Mutating a nanobody against ribosomal protein L7ae

The target is the 50S ribosomal protein L7ae from Oscillospiraceae.

Target sequence: MKNSKRRWRKVNDRLLNFLGLCRRAGKMKIGCDTVIESVELKNAKLVLLANDISENTKKKVISAISGTTYEILDYSKDELSFALGKTCAVLSVEDEGFAKKLSELISNKGGTLND

Starting nanobody, numbered sequentially along the chain: DVQLVESGGGLVQAGGSLRLSCAASGFTFSDYAMYWGRQAPGKGREWVSGILKEGDLTAYASSVKGRFTISRDNAKNTLYLQMNNLKPEDTALYYCVKVDSPYGGGPPDDDGGDYWGQGTQVTVSS

A model of the two together, with the target as the first chain:
């Protein structure tokens, strides 16, 4: 319920908020085909996937991304879509600074961030 | 009413420094992510730097990284931008911007939901 999830949500809030800044900076692409194009143009620095992405879509994305780091987030498609204001199961980050800090936030989720 | 009042702009020689301030009122400042945007003459708006509500996580446009530092003082409801080693291409009207939701998520297609101040002019002469 609220109390037991609050500490994990605060970690996740920071990740979602930072994704929001990344989108405002114009450094995010959203959507399977758009993300694949982002990788092909060598703009993508990090690819992020919702935790409930279909296996077929996941395989399509992963087979198309070559040498680009990807992570599966602890957020559903609905949670990402709500947070970003657009339907989102797959996104790319097109800035190394954002990508590095997002990766750090992802690795530190769990119990390491107590608020 | 949300108010964002930028100050600290001016005319400075290349290589110089300026510190911009943004006094915020009309909302709970410590609940919101903030960023600086700028608009050079004849150009579109450019995102410069952003900061989460806690003040400890920041991001910068590549053109300013290493030269500019964003910070905030939540007790004083103030956002800052320290600008060092200024270049003529930094000449612009600088805007303090409040993200429209406490989470920084939601849909600012463009800058549509975010609140922008009136700006403070920075002019860097060569």
């Amino acid at each position: 319920m609220k109390n037991s999830k609050r500490r994990w949500r605060k970690v996740n809030d920071r990740l979602l908020n930072f994704l929001g800044l990344c989108r405002r900076a114009g450094k995010m692409k959203i959507g399977c085909d758009t993300v694949i194009e982002s990788v092909e143009l060598k703009n993508a620095k990090l690819v992020l996937l919702a935790n409930d992405i279909s296996e077929n879509t996941k395989k399509k994305v992963i087979s198309a991304i070559s040498g680009t780091t990807y992570e599966i987030l602890d957020y559903s498609k609905d949670e990402l879509s709500f947070a970003l204001g657009k339907t989102c199961a797959v996104l790319s980050v097109e800035d190394e600074g954002f990508a590095k800090k997002l990766s750090e936030l992802i690795s530190n989720k769990g119990g390491t961030l107590n608020d | 009413d949300v108010q964002l009042v930028e100050s600290g702009g001016g005319l400075v020689q290349a290589g110089g420094s300026l510190r911009l301030s943004c006094a915020a009122s009309g909302f709970t400042f410590s609940d919101y992510a903030m960023y600086w945007g700028r608009q050079a003459p004849g150009k579109g708006r450019e995102w410069v730097s952003g900061i989460l509500k806690e003040g400890d996580l920041t991001a910068y446009a590549s053109s300013v990284k290493g030269r500019f530092t964003i910070s905030r003082d939540n007790a004083k409801n103030t956002l800052y931008l320290q600008m060092n080693n200024l270049k003529p291409e930094d000449t612009a009207l600088y805007y303090c911007v409040k993200v429209d939701s406490p989470y920084g998520g939601g849909p600012p297609d463009d800058d549509g939901g975010d609140y922008w101040g009136q700006g403070t002019q920075v002019t860097v002469s060569s």

All structures and outcomes here are a model's predictions and have not been verified by experiment.

What does L52W/E54Y/P102H, spanning CDR2 and CDR3, do to the starting nanobody?

Result: Predicted affinity is far lower. The model cannot place this variant reliably. Before, Leu52 lies against target Arg14, Asn17, Phe18 and Leu21, and Glu54 forms a salt bridge with that arginine. Added bulk and lost charge may both hurt, though no mutation is isolated.

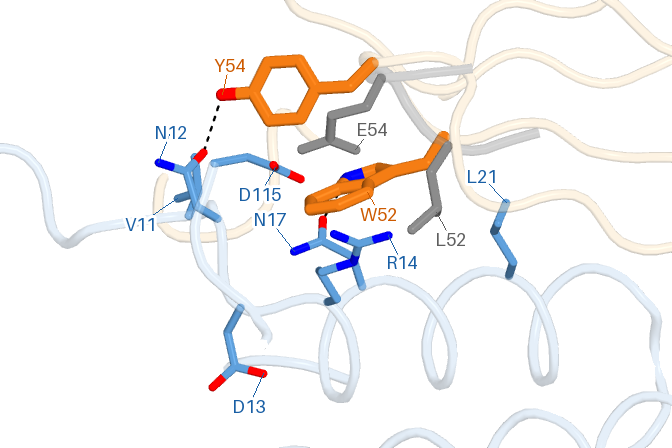
L52W and E54Y near target Arg14, Asn17 and Leu21, with old side chains gray, new ones orange and target residues blue. Only one of the repeated predictions is pictured each time, with dashes for its possible hydrogen bonds; the discussion ignores those that don't recur across predictions.

How does Y35F/L52I/L57Y, in CDR1 and CDR2, fare?

Result: It is predicted to bind much more weakly. Phe35, lacking tyrosine's hydroxyl, only grazes target Arg24, and Ile52 loses target Leu21. Tyr57 adds contact with target Arg14, while CDR3 gains some contacts and loses others. Looser packing around target Leu21 and Arg24 may outweigh the additions.

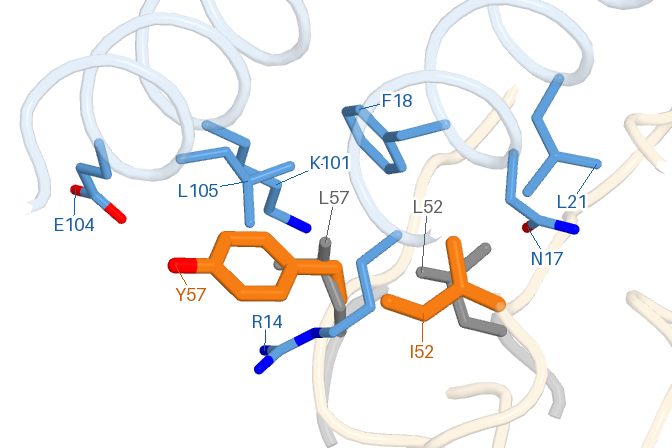
L57Y and L52I beside target Arg14, Phe18, Leu21 and Lys101.

What about L57F/G106L/D114Q, in CDR2 and CDR3?

Result: A large predicted loss follows, with no dependable binding pose. Neutral glutamine cannot reproduce the salt bridge from Asp114 to target Arg24. Leucine may also strain the loop where Gly106 makes a backbone hydrogen bond with target Ala83.

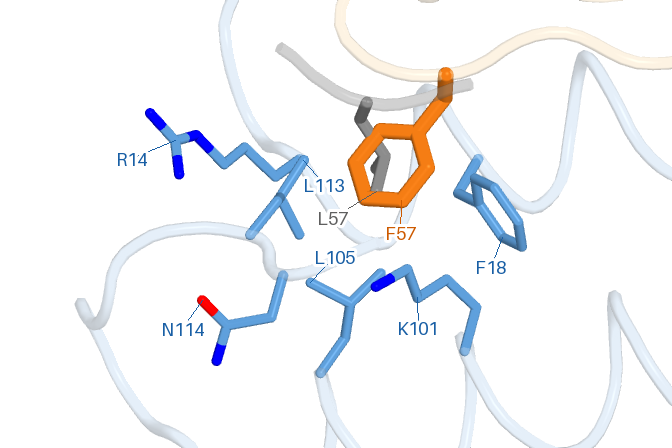
L57F near target Phe18, Lys101 and Leu105.

What happens when Y103G removes a ring from CDR3?

Result: Predicted affinity is higher, making this the best design so far. The contacts do not explain why: binder positions 103 and 104 lose their backbone hydrogen bonds to target Asn17, and Pro107 eases away from target Gly85. Glycine may let the loop settle more comfortably. Y103G is carried forward.

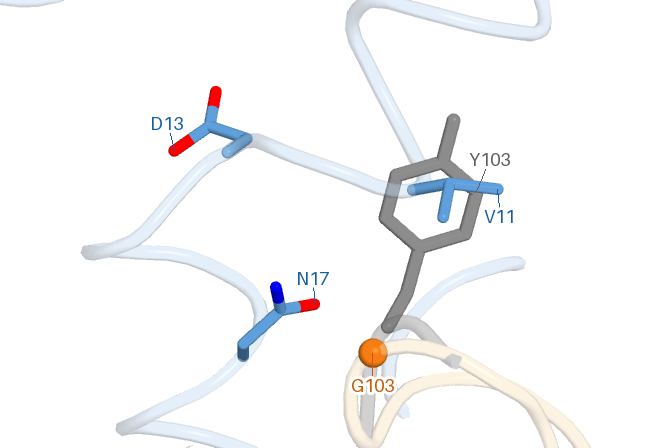
Y103G beside target Val11, Asp13 and Asn17.

With Gly103 in place, what does L57K/V99P/G106L do?

Result: It comes out far behind in the prediction, and its placement is uncertain. Lysine brings charge to where Leu57 meets target Phe18, Lys101 and Leu105, a greasy patch that already bears a positive charge. In CDR3, proline replaces a valine resting on target Arg24, and Gly106, now hydrogen-bonded to target Gly85, gives up its flexibility. Any of these could contribute.

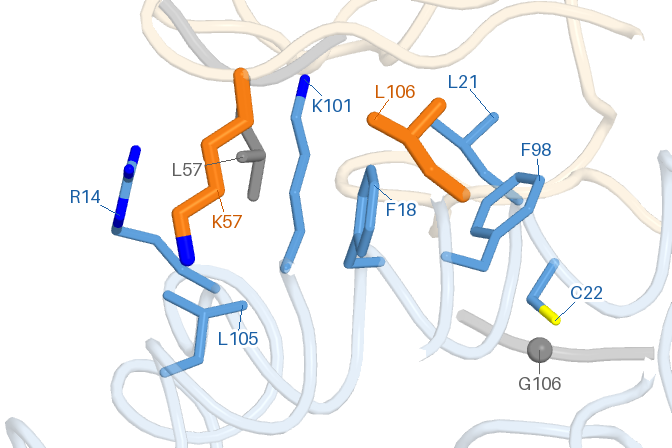
L57K and G106L, laid onto the earlier design's pose, with target Phe18, Leu21, Phe98 and Lys101.

How does L57Y/T58K/G105K compare?

Result: Predicted affinity is much lower. The nanobody shifts, Lys58 lacks the hydrogen bonds that Thr58 makes to target Lys101, and Lys53 loses its bond to target Asn12. Tyr57 again reaches target Arg14, but Lys105 in CDR3 finds no lasting partner. Repulsion between binder Lys58 and target Lys101 is one possible cause.

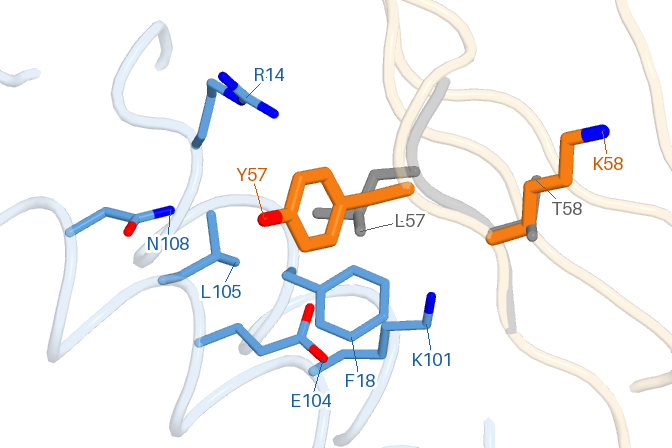
L57Y and T58K near target Arg14, Phe18 and Lys101.

What comes of K53T/E54Q/T58Y, all in CDR2?

Result: This is probably a predicted loss. The hydrogen bond from Lys53 to target Asn12 and the salt bridge from Glu54 to target Arg14 disappear, and Tyr58 holds target Lys101 only through its backbone. A new backbone bond from Gly105 to target Asn17 seems insufficient compensation.

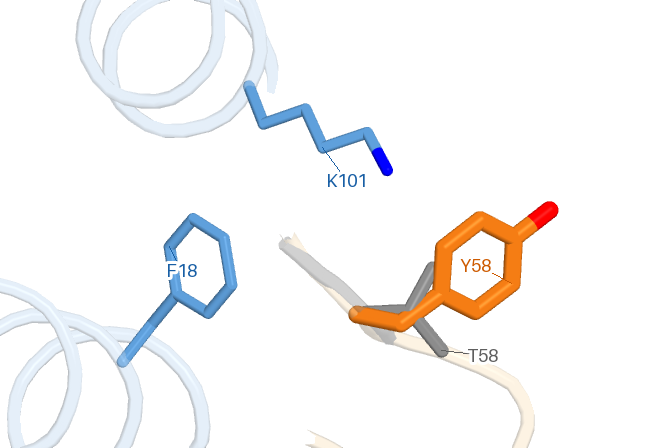
T58Y beside target Phe18 and Lys101.

And V99A/P107A/P108L, all in CDR3?

Result: The variant is predicted to bind far more weakly. The smaller Ala99 hardly reaches target Arg24, and Leu108 loses proline's contact with target Gly85. The pose moves, loosening packing by binder Leu52, Leu57 and Asp114 too. The rigid prolines may help shape the loop.

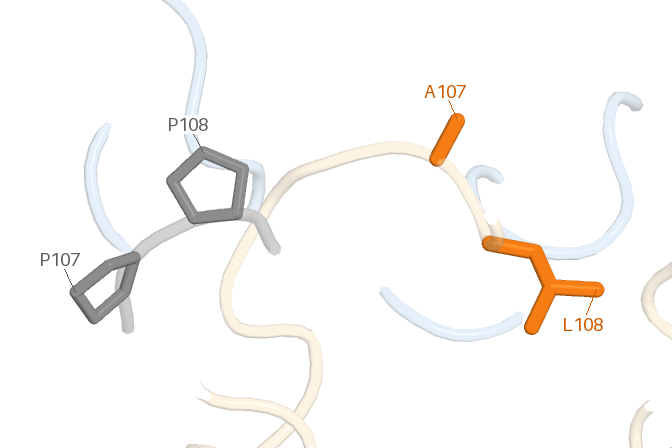
P108L and P107A, with the old binder laid onto the new pose and no target residue near enough to draw.

Does E54D, which shortens a CDR2 side chain, make a difference?

Result: Predicted affinity is lower. Glu54 forms a salt bridge with target Arg14, whereas Asp54 has no stable contact. The charge is the same, so the missing methylene probably leaves it short of its partner.

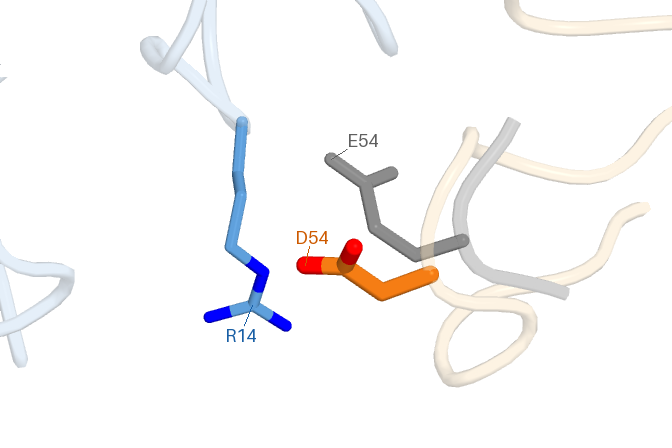
E54D with target Arg14.

What is the effect of L52P/D100S/G103K?

Result: It falls far behind in the prediction. Of the broad patch covered by Leu52, Pro52 retains only target Leu21, and neighboring Lys53 and Glu54 lose their polar links. Ser100 and Lys103 merely brush the target, so disruption of CDR2 is a plausible explanation.

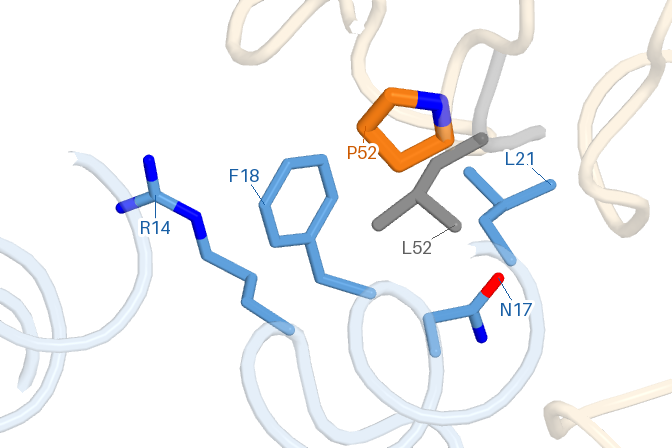
L52P near target Arg14, Asn17, Phe18 and Leu21.

Where does T58N/S101D/P102F land?

Result: It comes out ahead in the prediction, and all three mutations join Y103G in the best design so far. Asn58 preserves the hydrogen bonds to target Lys101, while binder Asp101, like the serine before it, has no steady partner. Pro102 only skims target Val11, but Phe102 rests against target Arg7 and Phe82 and bonds through its backbone to target Lys10. This added CDR3 contact may help, though its share is not isolated.

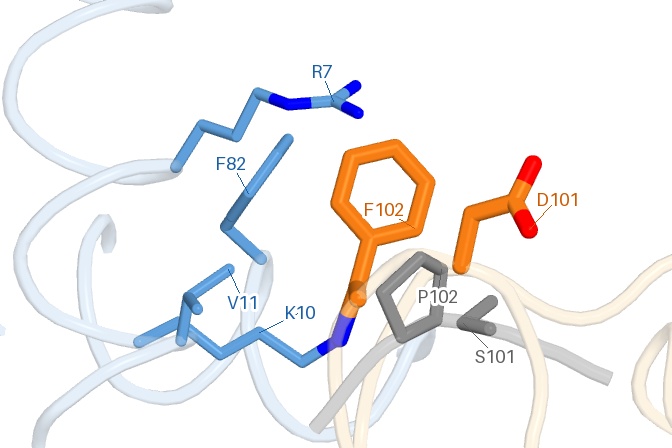
P102F and S101D near target Arg7, Lys10 and Phe82.

What does Y35W/D100I/G112I do to that design?

Result: The predicted loss is large, and no reliable pose emerges. Tryptophan may be too bulky where Tyr35 meets target Arg24. The isoleucines put greasy, branched side chains at CDR3 positions that previously have little or no target contact.

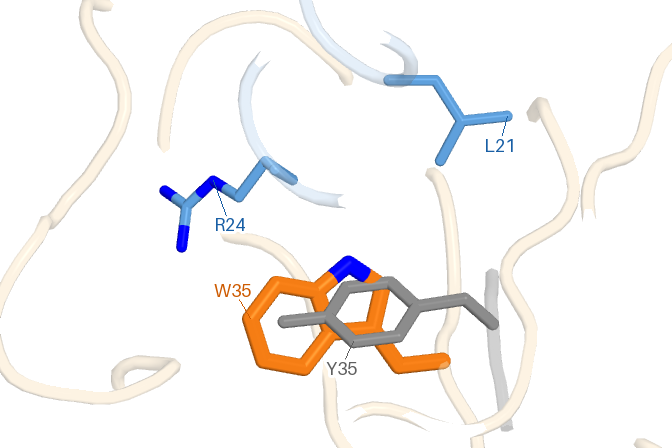
Y35W beside target Leu21 and Arg24.

What if G105F adds a ring to CDR3?

Result: Predicted affinity is about the same, and the variant is set aside. Gly105 lightly touches target Arg24 and Leu84, whereas Phe105 nestles among target Leu16, Leu19, Ala83 and Leu84. A ring suits this hydrophobic surface, so the contacts leave the unchanged outcome unexplained.

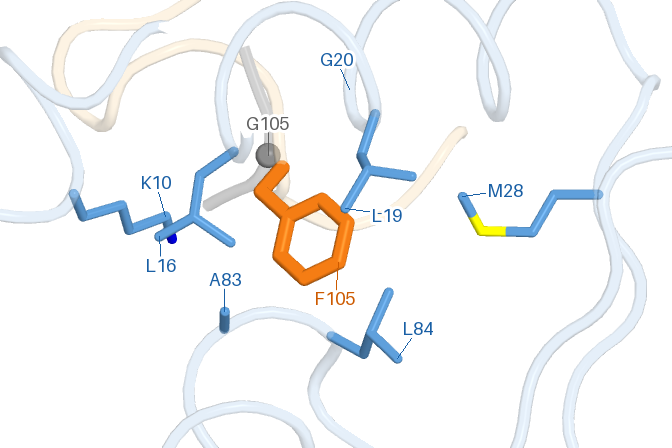
G105F near target Leu16, Leu19, Ala83 and Leu84.

How does L57M, in CDR2, turn out?

Result: It is roughly level in the prediction, so Leu57 stays. Methionine, similarly sized and hydrophobic, covers the same target residues, Phe18, Lys101 and Leu105. A new salt bridge from binder Lys65 to target Asp95 brings no evident net benefit.

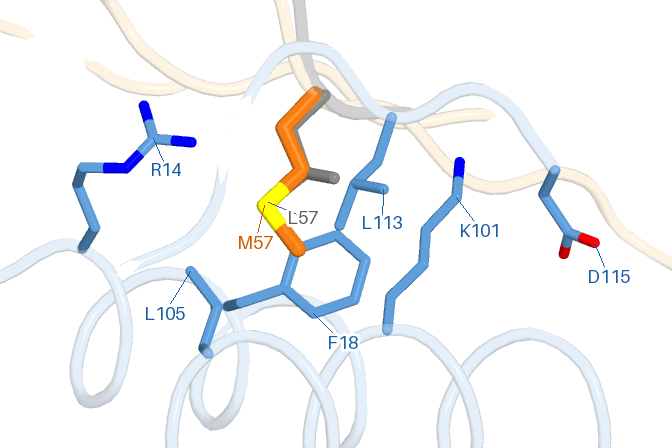
L57M beside target Phe18, Lys101 and Leu105.

What happens with A33N/K53P/G105F, one mutation in each CDR?

Result: It is predicted to bind more tightly, and all three mutations are kept. Where Ala33 scarcely meets target Leu21, Asn33 lies against it and hydrogen-bonds to the backbone of target Asn17. Pro53 trades lysine's bond to target Asn12 for packing against target Asn17. The pose shifts, and Phe105 reaches target Met28, Leu80 and Leu91 in addition to the patch it covers as a lone mutation.

Binder Asp101 and Gly106 gain backbone bonds to target Arg9 and Arg23, respectively. Meanwhile Glu54 loses its salt bridge, Leu52 leaves target Leu21, and Val99 leaves target Arg24. Since G105F alone changes the outcome little, the gain appears to need at least one of its companions, perhaps to seat the ring more deeply.

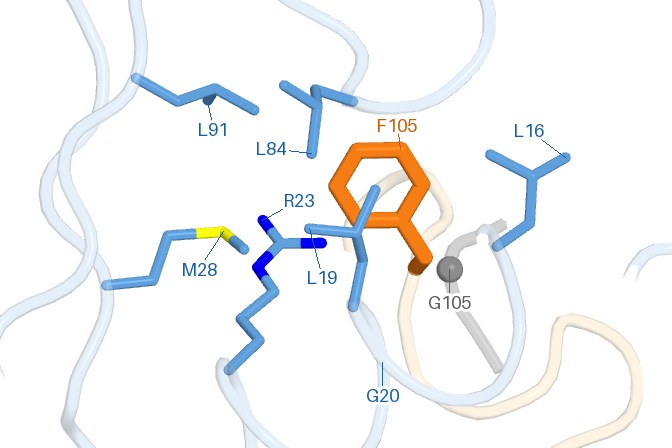
G105F among target Leu16, Leu19, Met28, Leu84 and Leu91.

The best design overall carries A33N/K53P/T58N/S101D/P102F/Y103G/G105F, and its predicted affinity is far higher than the starting nanobody's.

Final sequence: DVQLVESGGGLVQAGGSLRLSCAASGFTFSDYNMYWGRQAPGKGREWVSGILPEGDLNAYASSVKGRFTISRDNAKNTLYLQMNNLKPEDTALYYCVKVDDFGGFGPPDDDGGDYWGQGTQVTVSS

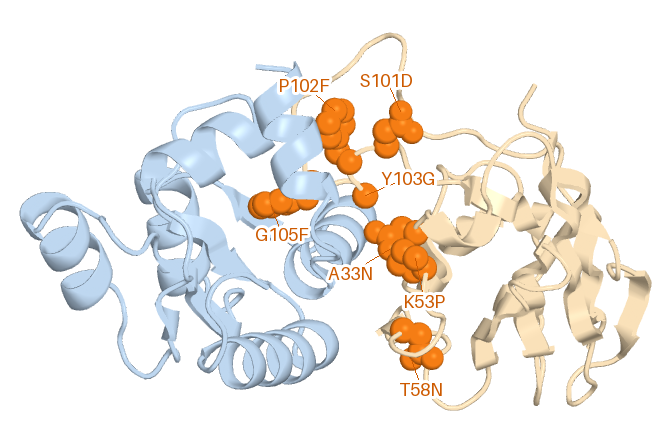
The final complex, with the target pale blue, the binder pale orange and side chains that differ from the start as orange spheres.

What does this target want from a binder?

The predictions favor surrounding target Arg24 with aromatic Tyr35 and framework Trp47, plus acidic Asp100 and Asp114. Around target Phe18, they favor medium-sized hydrophobic side chains: leucine at binder position 52, and leucine or methionine at 57. Nearby, Asp56 pairs with target Arg14, and a small polar residue at 58, asparagine or threonine, bonds to target Lys101. In CDR3, they favor glycine at 103 and, within the combinations tried, phenylalanine at 102 and 105. The latter fills the target's leucine-rich patch most fully when Asn33 and Pro53 sit against target Asn17.

The predictions disfavor shortening Glu54 while it reaches target Arg14, although the final pose does without that bridge. Other cautions are less certain because the mutations come in groups: avoid tryptophan or proline at binder position 52, aromatics or lysine at 57, lysine at 58, leucine at 106, and replacing Tyr35, Asp114 or the prolines at 107 and 108.